The target is a DUF1659 domain-containing protein from Bacillaceae: MAQTLIQNSQLRLVFELGTDENGKMKYKNKNFNNIKTSATAEQLLSVAQAIASLQIYPLTQVERNDKHLVTN

The starting binder is a nanobody (VHH), numbered sequentially along the chain: QGQLVESGGGLVQPGGSLRLSCADAGDGFGMYTMAWYRQAPGKERELVARIYIAGNTKYADFVKGRFTISRDNAKSTLYLQMNSLKPEDTAMYYCARERLSGNGSEYIRYWGQGTRVTVSA

The predicted pose of the binder on its target:
Amino acid sequence: MAQTLIQNSQLRLVFELGTDENGKMKYKNKNFNNIKTSATAEQLLSVAQAIASLQIYPLTQVERNDKHLVTN
Amino acid sequence: QGQLVESGGGLVQPGGSLRLSCADAGDGFGMYTMAWYRQAPGKERELVARIYIAGNTKYADFVKGRFTISRDNAKSTLYLQMNSLKPEDTAMYYCARERLSGNGSEYIRYWGQGTRVTVSA
Repeated sequence: MAQTLIQNSQLRLVFELGTDENGKMKYKNKNFNNIKTSATAEQLLSVAQAIASLQIYPLTQVERNDKHLVTN
Repeated sequence: QGQLVESGGGLVQPGGSLRLSCADAGDGFGMYTMAWYRQAPGKERELVARIYIAGNTKYADFVKGRFTISRDNAKSTLYLQMNSLKPEDTAMYYCARERLSGNGSEYIRYWGQGTRVTVSA
């Protein structure tokens, strides 16, 4: 029977920078690799909010990118 | 996508106040940027106010300090306090949950059904 096994987690914060001259919104990502796979959404949000408090651009999205191994 | 249910609309005289609410029955309310949009008859849907995950806010120019967006993450509820209402504020008001597409190039919005606000003498 096939299974998936979580191997790695990345936290990605997306900040909104403002519009360019054509009215298109620009974004900036900050990535934090090697996050514990046991980290909870509440822990990730708390860290994201702390980082957001130290800089001027609004935090628009918090993402968790997980890599899974498919195995038997 | 979760269910968004707006309430608090109604008929009000110019200069009056209303408080709109948007209850989110979905999971993870605090992880989303939330917004209020409005659509008057014959017009395009337009942004009224946005509140970001960390509490920053952005308002459309026409708001001019009259409206306040807020959120209560414990109750999974978004609010819009509307003061000094004018006839031109008459519209259907929509709650939206916003997230970026997978490549980060555009917002994907999940809409409520709306609540009507009518400002007339």

All structures and changes in binding described here come from computation, not from measurement.

Trial 1. With the starting nanobody as the reference, what does Y52L in CDR2 do?

Prediction: The modelled interaction gets weaker. In the reference, the binder's Y52 hydrogen-bonds to target E16 and lies against E16, P58, L59 and T60. Leucine has neither the hydroxyl nor the broad ring, which probably explains the loss, although the variant cannot be placed reliably on the target. Y52 stays.

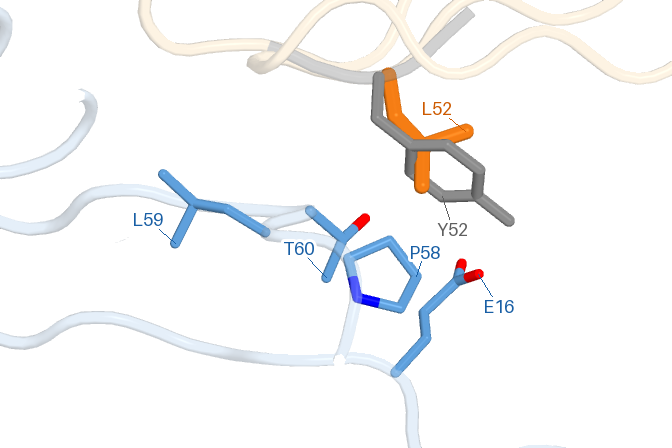
Y52L beside target E16, P58, L59 and T60, with the old side chain in gray, the new one in orange and target residues in blue. Throughout, dashed lines are the polar contacts of just the one model drawn; the text follows the consensus of the predictions, so the two can differ.

Trial 2. What follows from Y52S+L100F, which alters CDR2 and CDR3 together?

Prediction: The pair is predicted to impair binding severely, and it yields no dependable model of the complex. Serine is probably too short to replace the contacts of Y52, while phenylalanine may fit poorly where L100 meets target V14, Y27 and Q61. The cost cannot be divided between the two changes, and neither is kept.

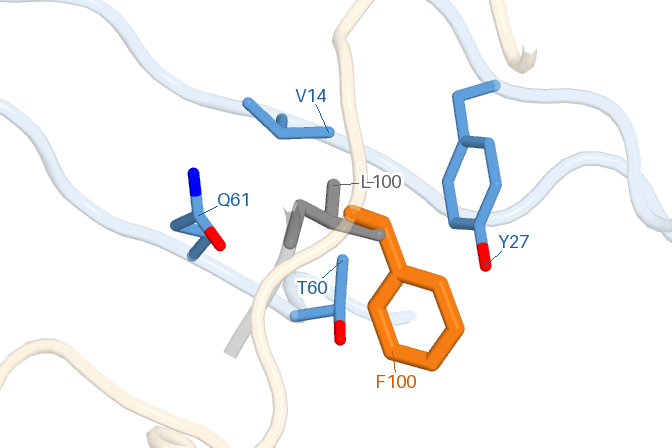
The L100F change, with target V14, Y27, T60 and Q61.

Trial 3. How does the binder respond to R99H in CDR3?

Prediction: Modelled binding is essentially unchanged. Arginine only grazes target Q61, and histidine does the same. A side chain so little involved apparently has little to lose by becoming shorter and largely uncharged. The reference keeps R99.

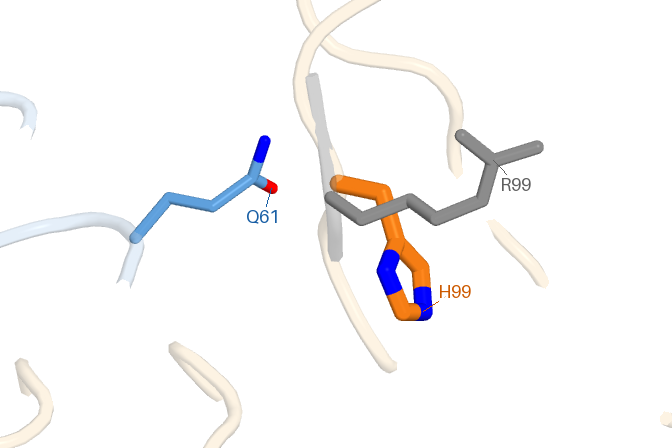
R99H next to target Q61.

Trial 4. What happens when M31F puts an aromatic ring in CDR1?

Prediction: This change is predicted to improve binding. Methionine touches target L45 in a helix and V62 in a strand. Phenylalanine keeps L45 and exchanges V62 for another helical residue, A41. A flat, rigid ring may cover this nonpolar patch better than a flexible chain does. The M31F variant becomes the reference.

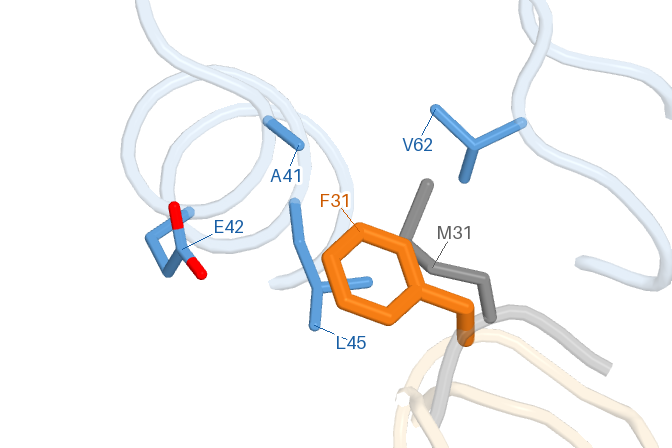
M31F among target A41, E42, L45 and V62.

Trial 5. What is the effect of an acidic side chain in CDR2, as in Y52E?

Prediction: The modelled interaction gets much weaker. The variant's position on the target is uncertain, so any explanation rests on the old contacts. Glutamate removes the ring that lies along target P58, L59 and T60, and it would bring a negative charge toward target E16, probably turning a hydrogen bond into repulsion. Y52 is retained.

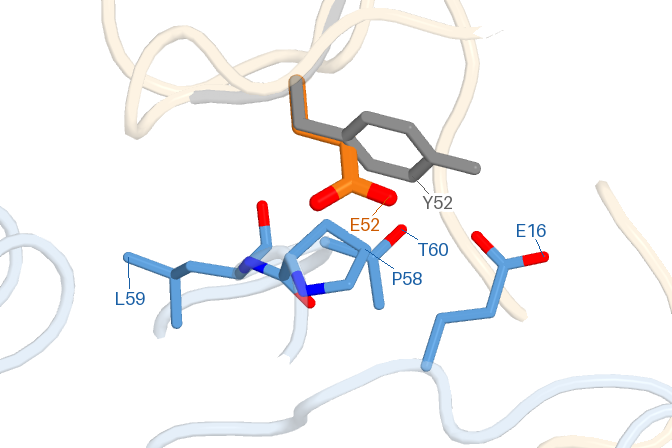
Y52E, laid onto the earlier design's pose, with target E16, P58, L59 and T60.

Trial 6. How does glutamate fare one position along, in I53E?

Prediction: Predicted binding falls sharply, with no trustworthy bound arrangement. The backbone of the binder's I53 hydrogen-bonds to target Q49 and to the backbone of L59, while the residue nestles against L59, T60 and Q61. Glutamate could in principle make the same backbone bonds, but partly burying its charge is likely to be costly. I53 stays.

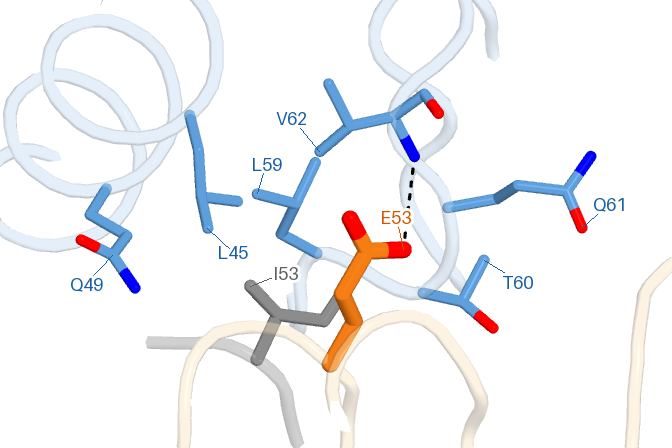
I53E with target L45, Q49, L59, T60, Q61 and V62.

Trial 7. What does L100Y do in CDR3?

Prediction: It is predicted to impair binding. Like leucine, tyrosine contacts target V14, Y27 and Q61 and makes a backbone hydrogen bond to Q61. The binder's S105 even gains a contact with target K24. These contacts do not explain the loss, and the reference keeps leucine.

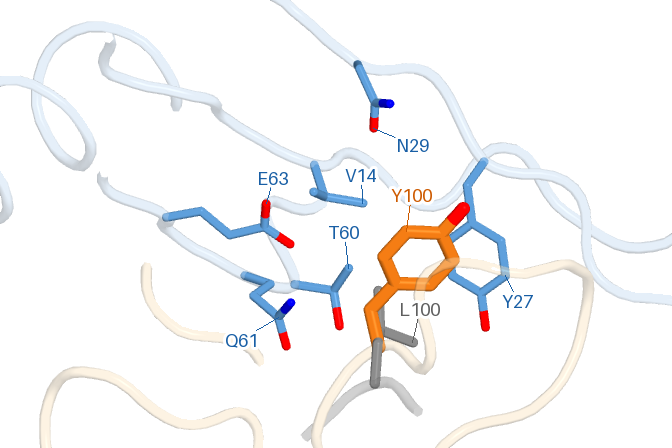
L100Y with target V14, Y27, N29, T60, Q61 and E63.

Trial 8. T33V replaces a hydroxyl with a methyl group in CDR1. What is the result?

Prediction: The modelled interaction gets stronger. Threonine forms hydrogen bonds with target T60, including its backbone. Valine gives these up and simply rests against T60, which the binder's L100 now touches too. An interface hydroxyl must shed water to make its bonds, so a nonpolar group of similar size may be the better bargain here. T33V joins M31F in the reference.

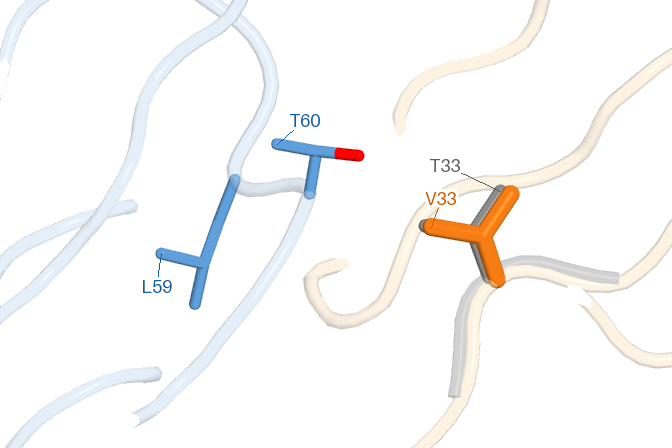
T33V beside target L59 and T60.

Trial 9. What comes of exchanging a CDR3 tyrosine for a branched aliphatic residue, in Y107I?

Prediction: Binding is predicted to improve. In the current reference, Y107 hydrogen-bonds to target E16 and T60, whereas isoleucine only brushes target Y27. The contacts offer no clear reason for the gain, though the result suggests that those hydrogen bonds are worth little on balance. Y107I is carried forward.

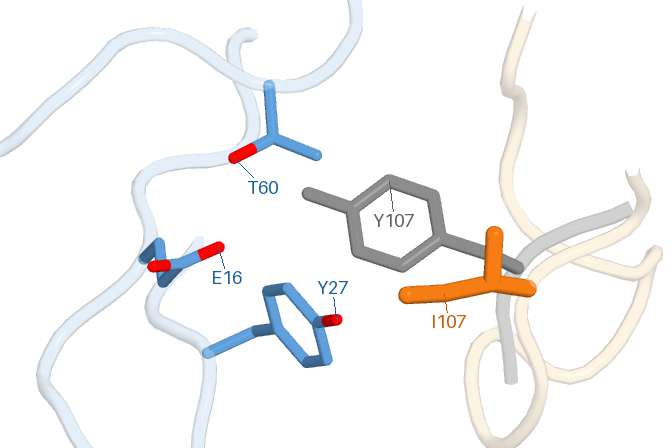
Y107I with target E16, Y27 and T60.

Trial 10. How does leucine compare with phenylalanine in CDR1, in F31L?

Prediction: Leucine gives a weaker modelled interaction. It still reaches target L45 but loses A41. Methionine also lacks that contact and also trails phenylalanine, so being hydrophobic seems insufficient: the advantage probably lies in spanning both helical residues. F31 remains.

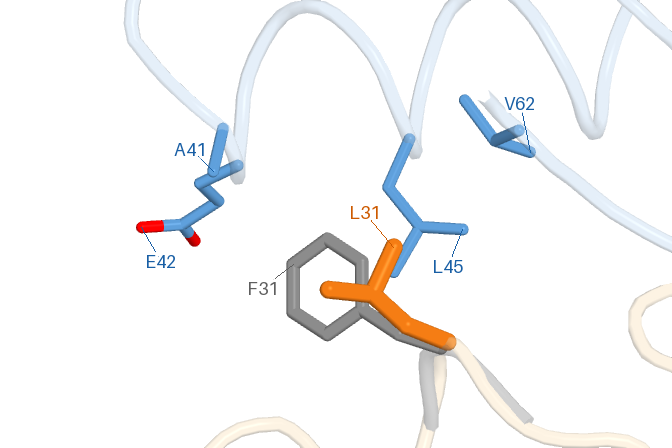
F31L among target A41, E42, L45 and V62.

Trial 11. What happens when G30A+G104Y replaces one glycine in CDR1 and another in CDR3?

Prediction: Together they strengthen the modelled interaction. Position 30 skims target L45 both before and after. At position 104, glycine hardly reaches target Y27, but tyrosine lies against V14, Y27 and E63 and hydrogen-bonds to E63, while the binder's L100 loses its contact with V14. The new coverage of the target's strands is a plausible explanation, but neither change is tested alone, so the credit belongs to the pair. Both enter the reference.

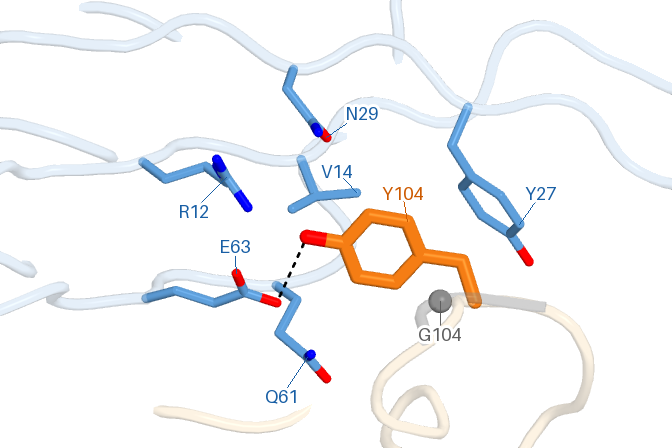
The G104Y change, with target R12, V14, Y27, N29, Q61 and E63.

Trial 12. What does a long, positively charged side chain do in CDR2, in A54K?

Prediction: The change is expected to impair binding. Alanine sits against Q49 on the target's helix. Lysine keeps that contact and adds target A52, but the binder's Y52 loses touch with target L59. Lysine gains no salt bridge, and its bulk may disturb the seating of the loop. A54 is kept.

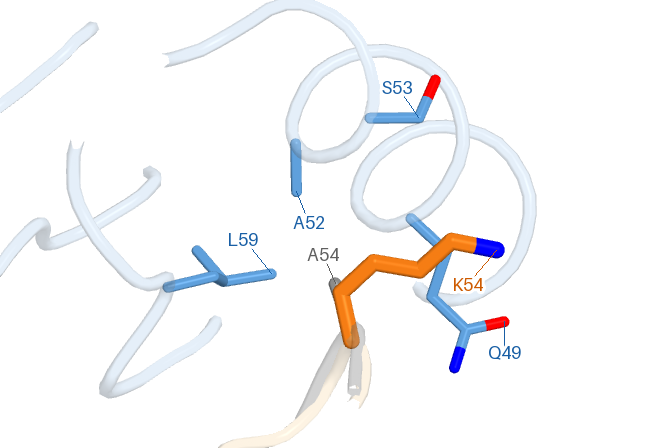
A54K near target Q49, A52, S53 and L59.

Trial 13. What is the effect of shortening a polar CDR2 residue with N56S?

Prediction: The modelled interaction stays about as strong. Asparagine leans on P58 in a target loop, and serine makes only a glancing contact with it, which suggests that this packing contributes little. With no clear gain, the reference keeps N56.

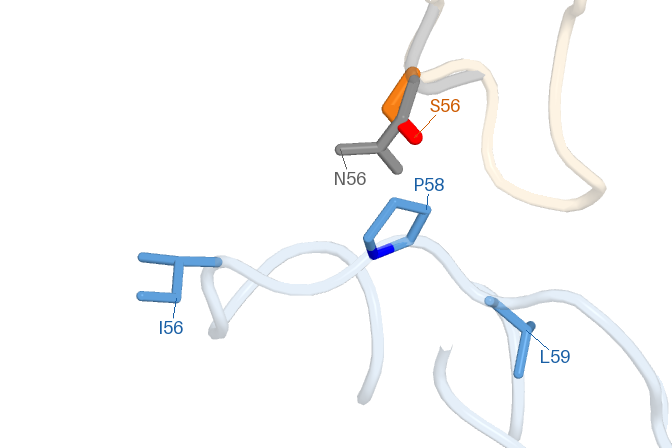
N56S beside target I56, P58 and L59.

Trial 14. How does a positive charge in CDR3, introduced by L100K, affect the complex?

Prediction: Computed binding gets weaker. Lysine preserves leucine's contacts with target Y27, T60 and Q61 and its backbone hydrogen bond to Q61. It also forms a salt bridge with target E16, and the binder's Y52 gains a contact with T60. One reading is that drawing a charge out of water costs more here than the salt bridge returns. L100 stays.

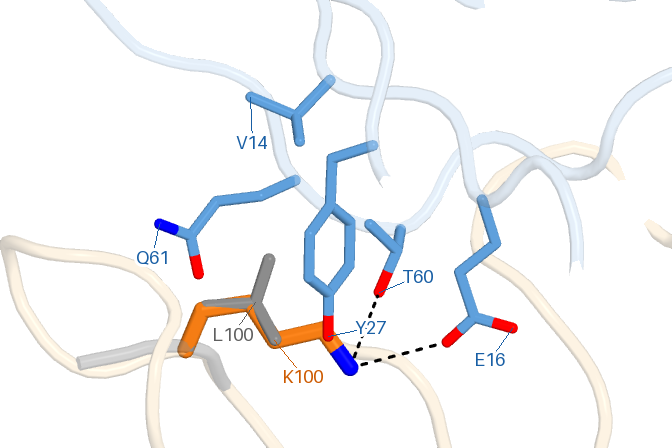
L100K with target V14, E16, Y27, T60 and Q61.

Trial 15. What does proline do in CDR1, in V33P?

Prediction: It makes no appreciable difference to predicted binding. Proline rests against target T60 as valine does, while the binder's Y52 gains a contact with T60 and L100 loses one. This fits the idea that position 33 is well served by a compact nonpolar residue. V33 remains in the reference.

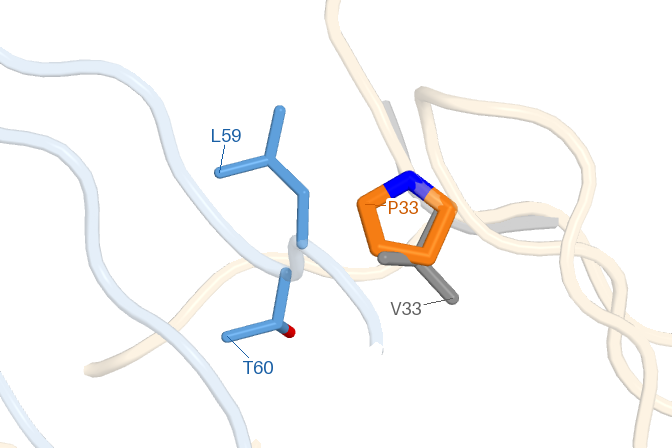
V33P beside target L59 and T60.

Trial 16. What follows when L100G removes a CDR3 side chain altogether?

Prediction: The interaction weakens in the model. The backbone hydrogen bond to target Q61 survives, but the packing against Y27, T60 and Q61 disappears, and the binder's Y104 no longer lies against target E63. A new contact between the binder's Y52 and target T60 evidently does not compensate. Leucine probably both fills space and steadies the loop, and it is retained.

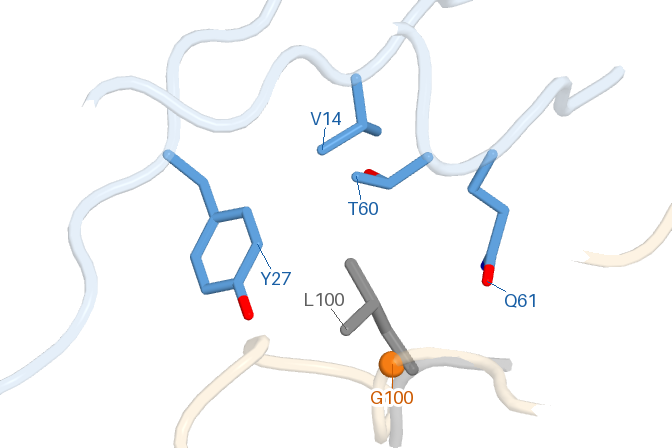
L100G with target V14, Y27, T60 and Q61.

Trial 17. How does the same position respond to L100P?

Prediction: Proline is predicted to impair binding. It still touches target Y27, T60 and Q61, but the backbone hydrogen bond to Q61 is gone, consistent with proline having no amide hydrogen to donate. The binder's Y104 also loses its packing against target E63. Taken with the glycine result, this suggests that both backbone and side chain matter here. The reference is unchanged.

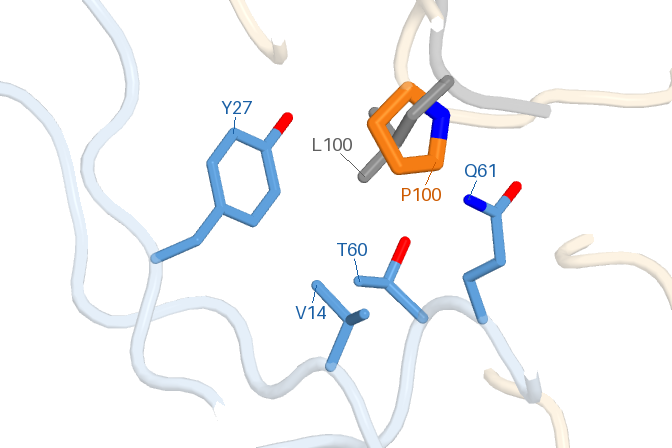
L100P with target V14, Y27, T60 and Q61.

Trial 18. What does L100Y do now that the reference also carries A30, V33, Y104 and I107?

Prediction: The modelled interaction again gets weaker. Tyrosine keeps the backbone hydrogen bond to target Q61 and the contact with T60, but trades packing against Y27 and Q61 for V14 and M25. The binder's Y52 gains a contact with T60. Since tyrosine trails leucine in both backgrounds, its size or shape may suit the site less well, though the contacts do not settle why. L100 is kept.

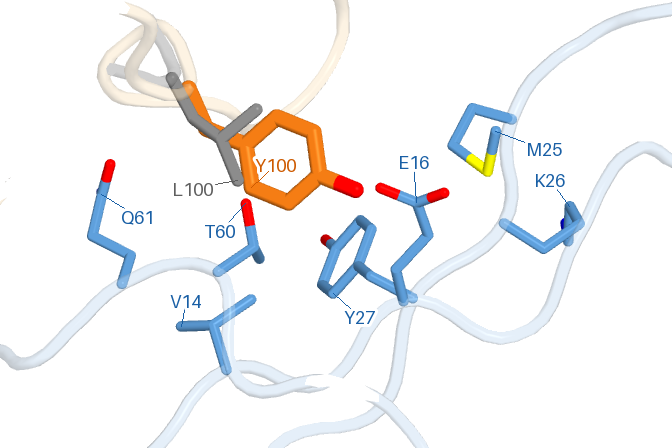
L100Y with target V14, E16, M25, K26, Y27, T60 and Q61.

The best design of the series carries G30A+M31F+T33V+G104Y+Y107I. It is predicted to bind far better than the start, and its interface is modelled with confidence.

Its sequence is: QGQLVESGGGLVQPGGSLRLSCADAGDGFAFYVMAWYRQAPGKERELVARIYIAGNTKYADFVKGRFTISRDNAKSTLYLQMNSLKPEDTAMYYCARERLSGNYSEIIRYWGQGTRVTVSA

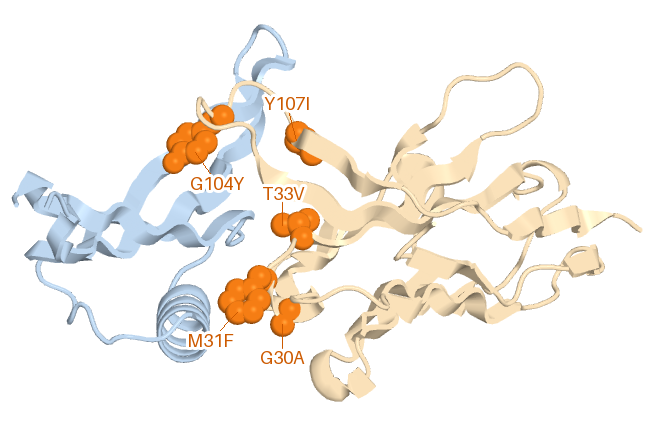
The whole final complex, with the target in pale blue, the binder in pale orange and the side chains that differ from the start as orange spheres.

The predictions favor a binder that holds the target's P58 to Q61 stretch with CDR2. Tyrosine suits binder position 52, with its ring against target P58 and L59 and a hydrogen bond to E16, which also forms a salt bridge with the binder's K58. Next to it, nonpolar I53 packs on target L59 and Q61 and makes backbone bonds to Q49 and L59. At position 54, small alanine is preferred to lysine.

In CDR1, the models favor phenylalanine at 31, spanning target A41 and L45, and a compact nonpolar residue, valine or proline, at 33 against target T60. In CDR3, they favor leucine at 100, which combines a medium-sized hydrophobic side chain with a backbone free to bond to target Q61. Tyrosine at 104, covering target V14, Y27 and E63, is favored in combination with alanine at 30, and isoleucine is preferred to tyrosine at 107. Binder positions 56 and 99 tolerate the changes tried.

The changes to avoid, according to these predictions, are glutamate at 52 or 53, loss of the ring at 31 or 52, lysine at 54, and tyrosine, lysine, glycine or proline at 100. Polar contacts alone are a poor guide on this surface: predicted binding improves when hydrogen bonds are given up at 33 and 107, and declines despite a new salt bridge at 100.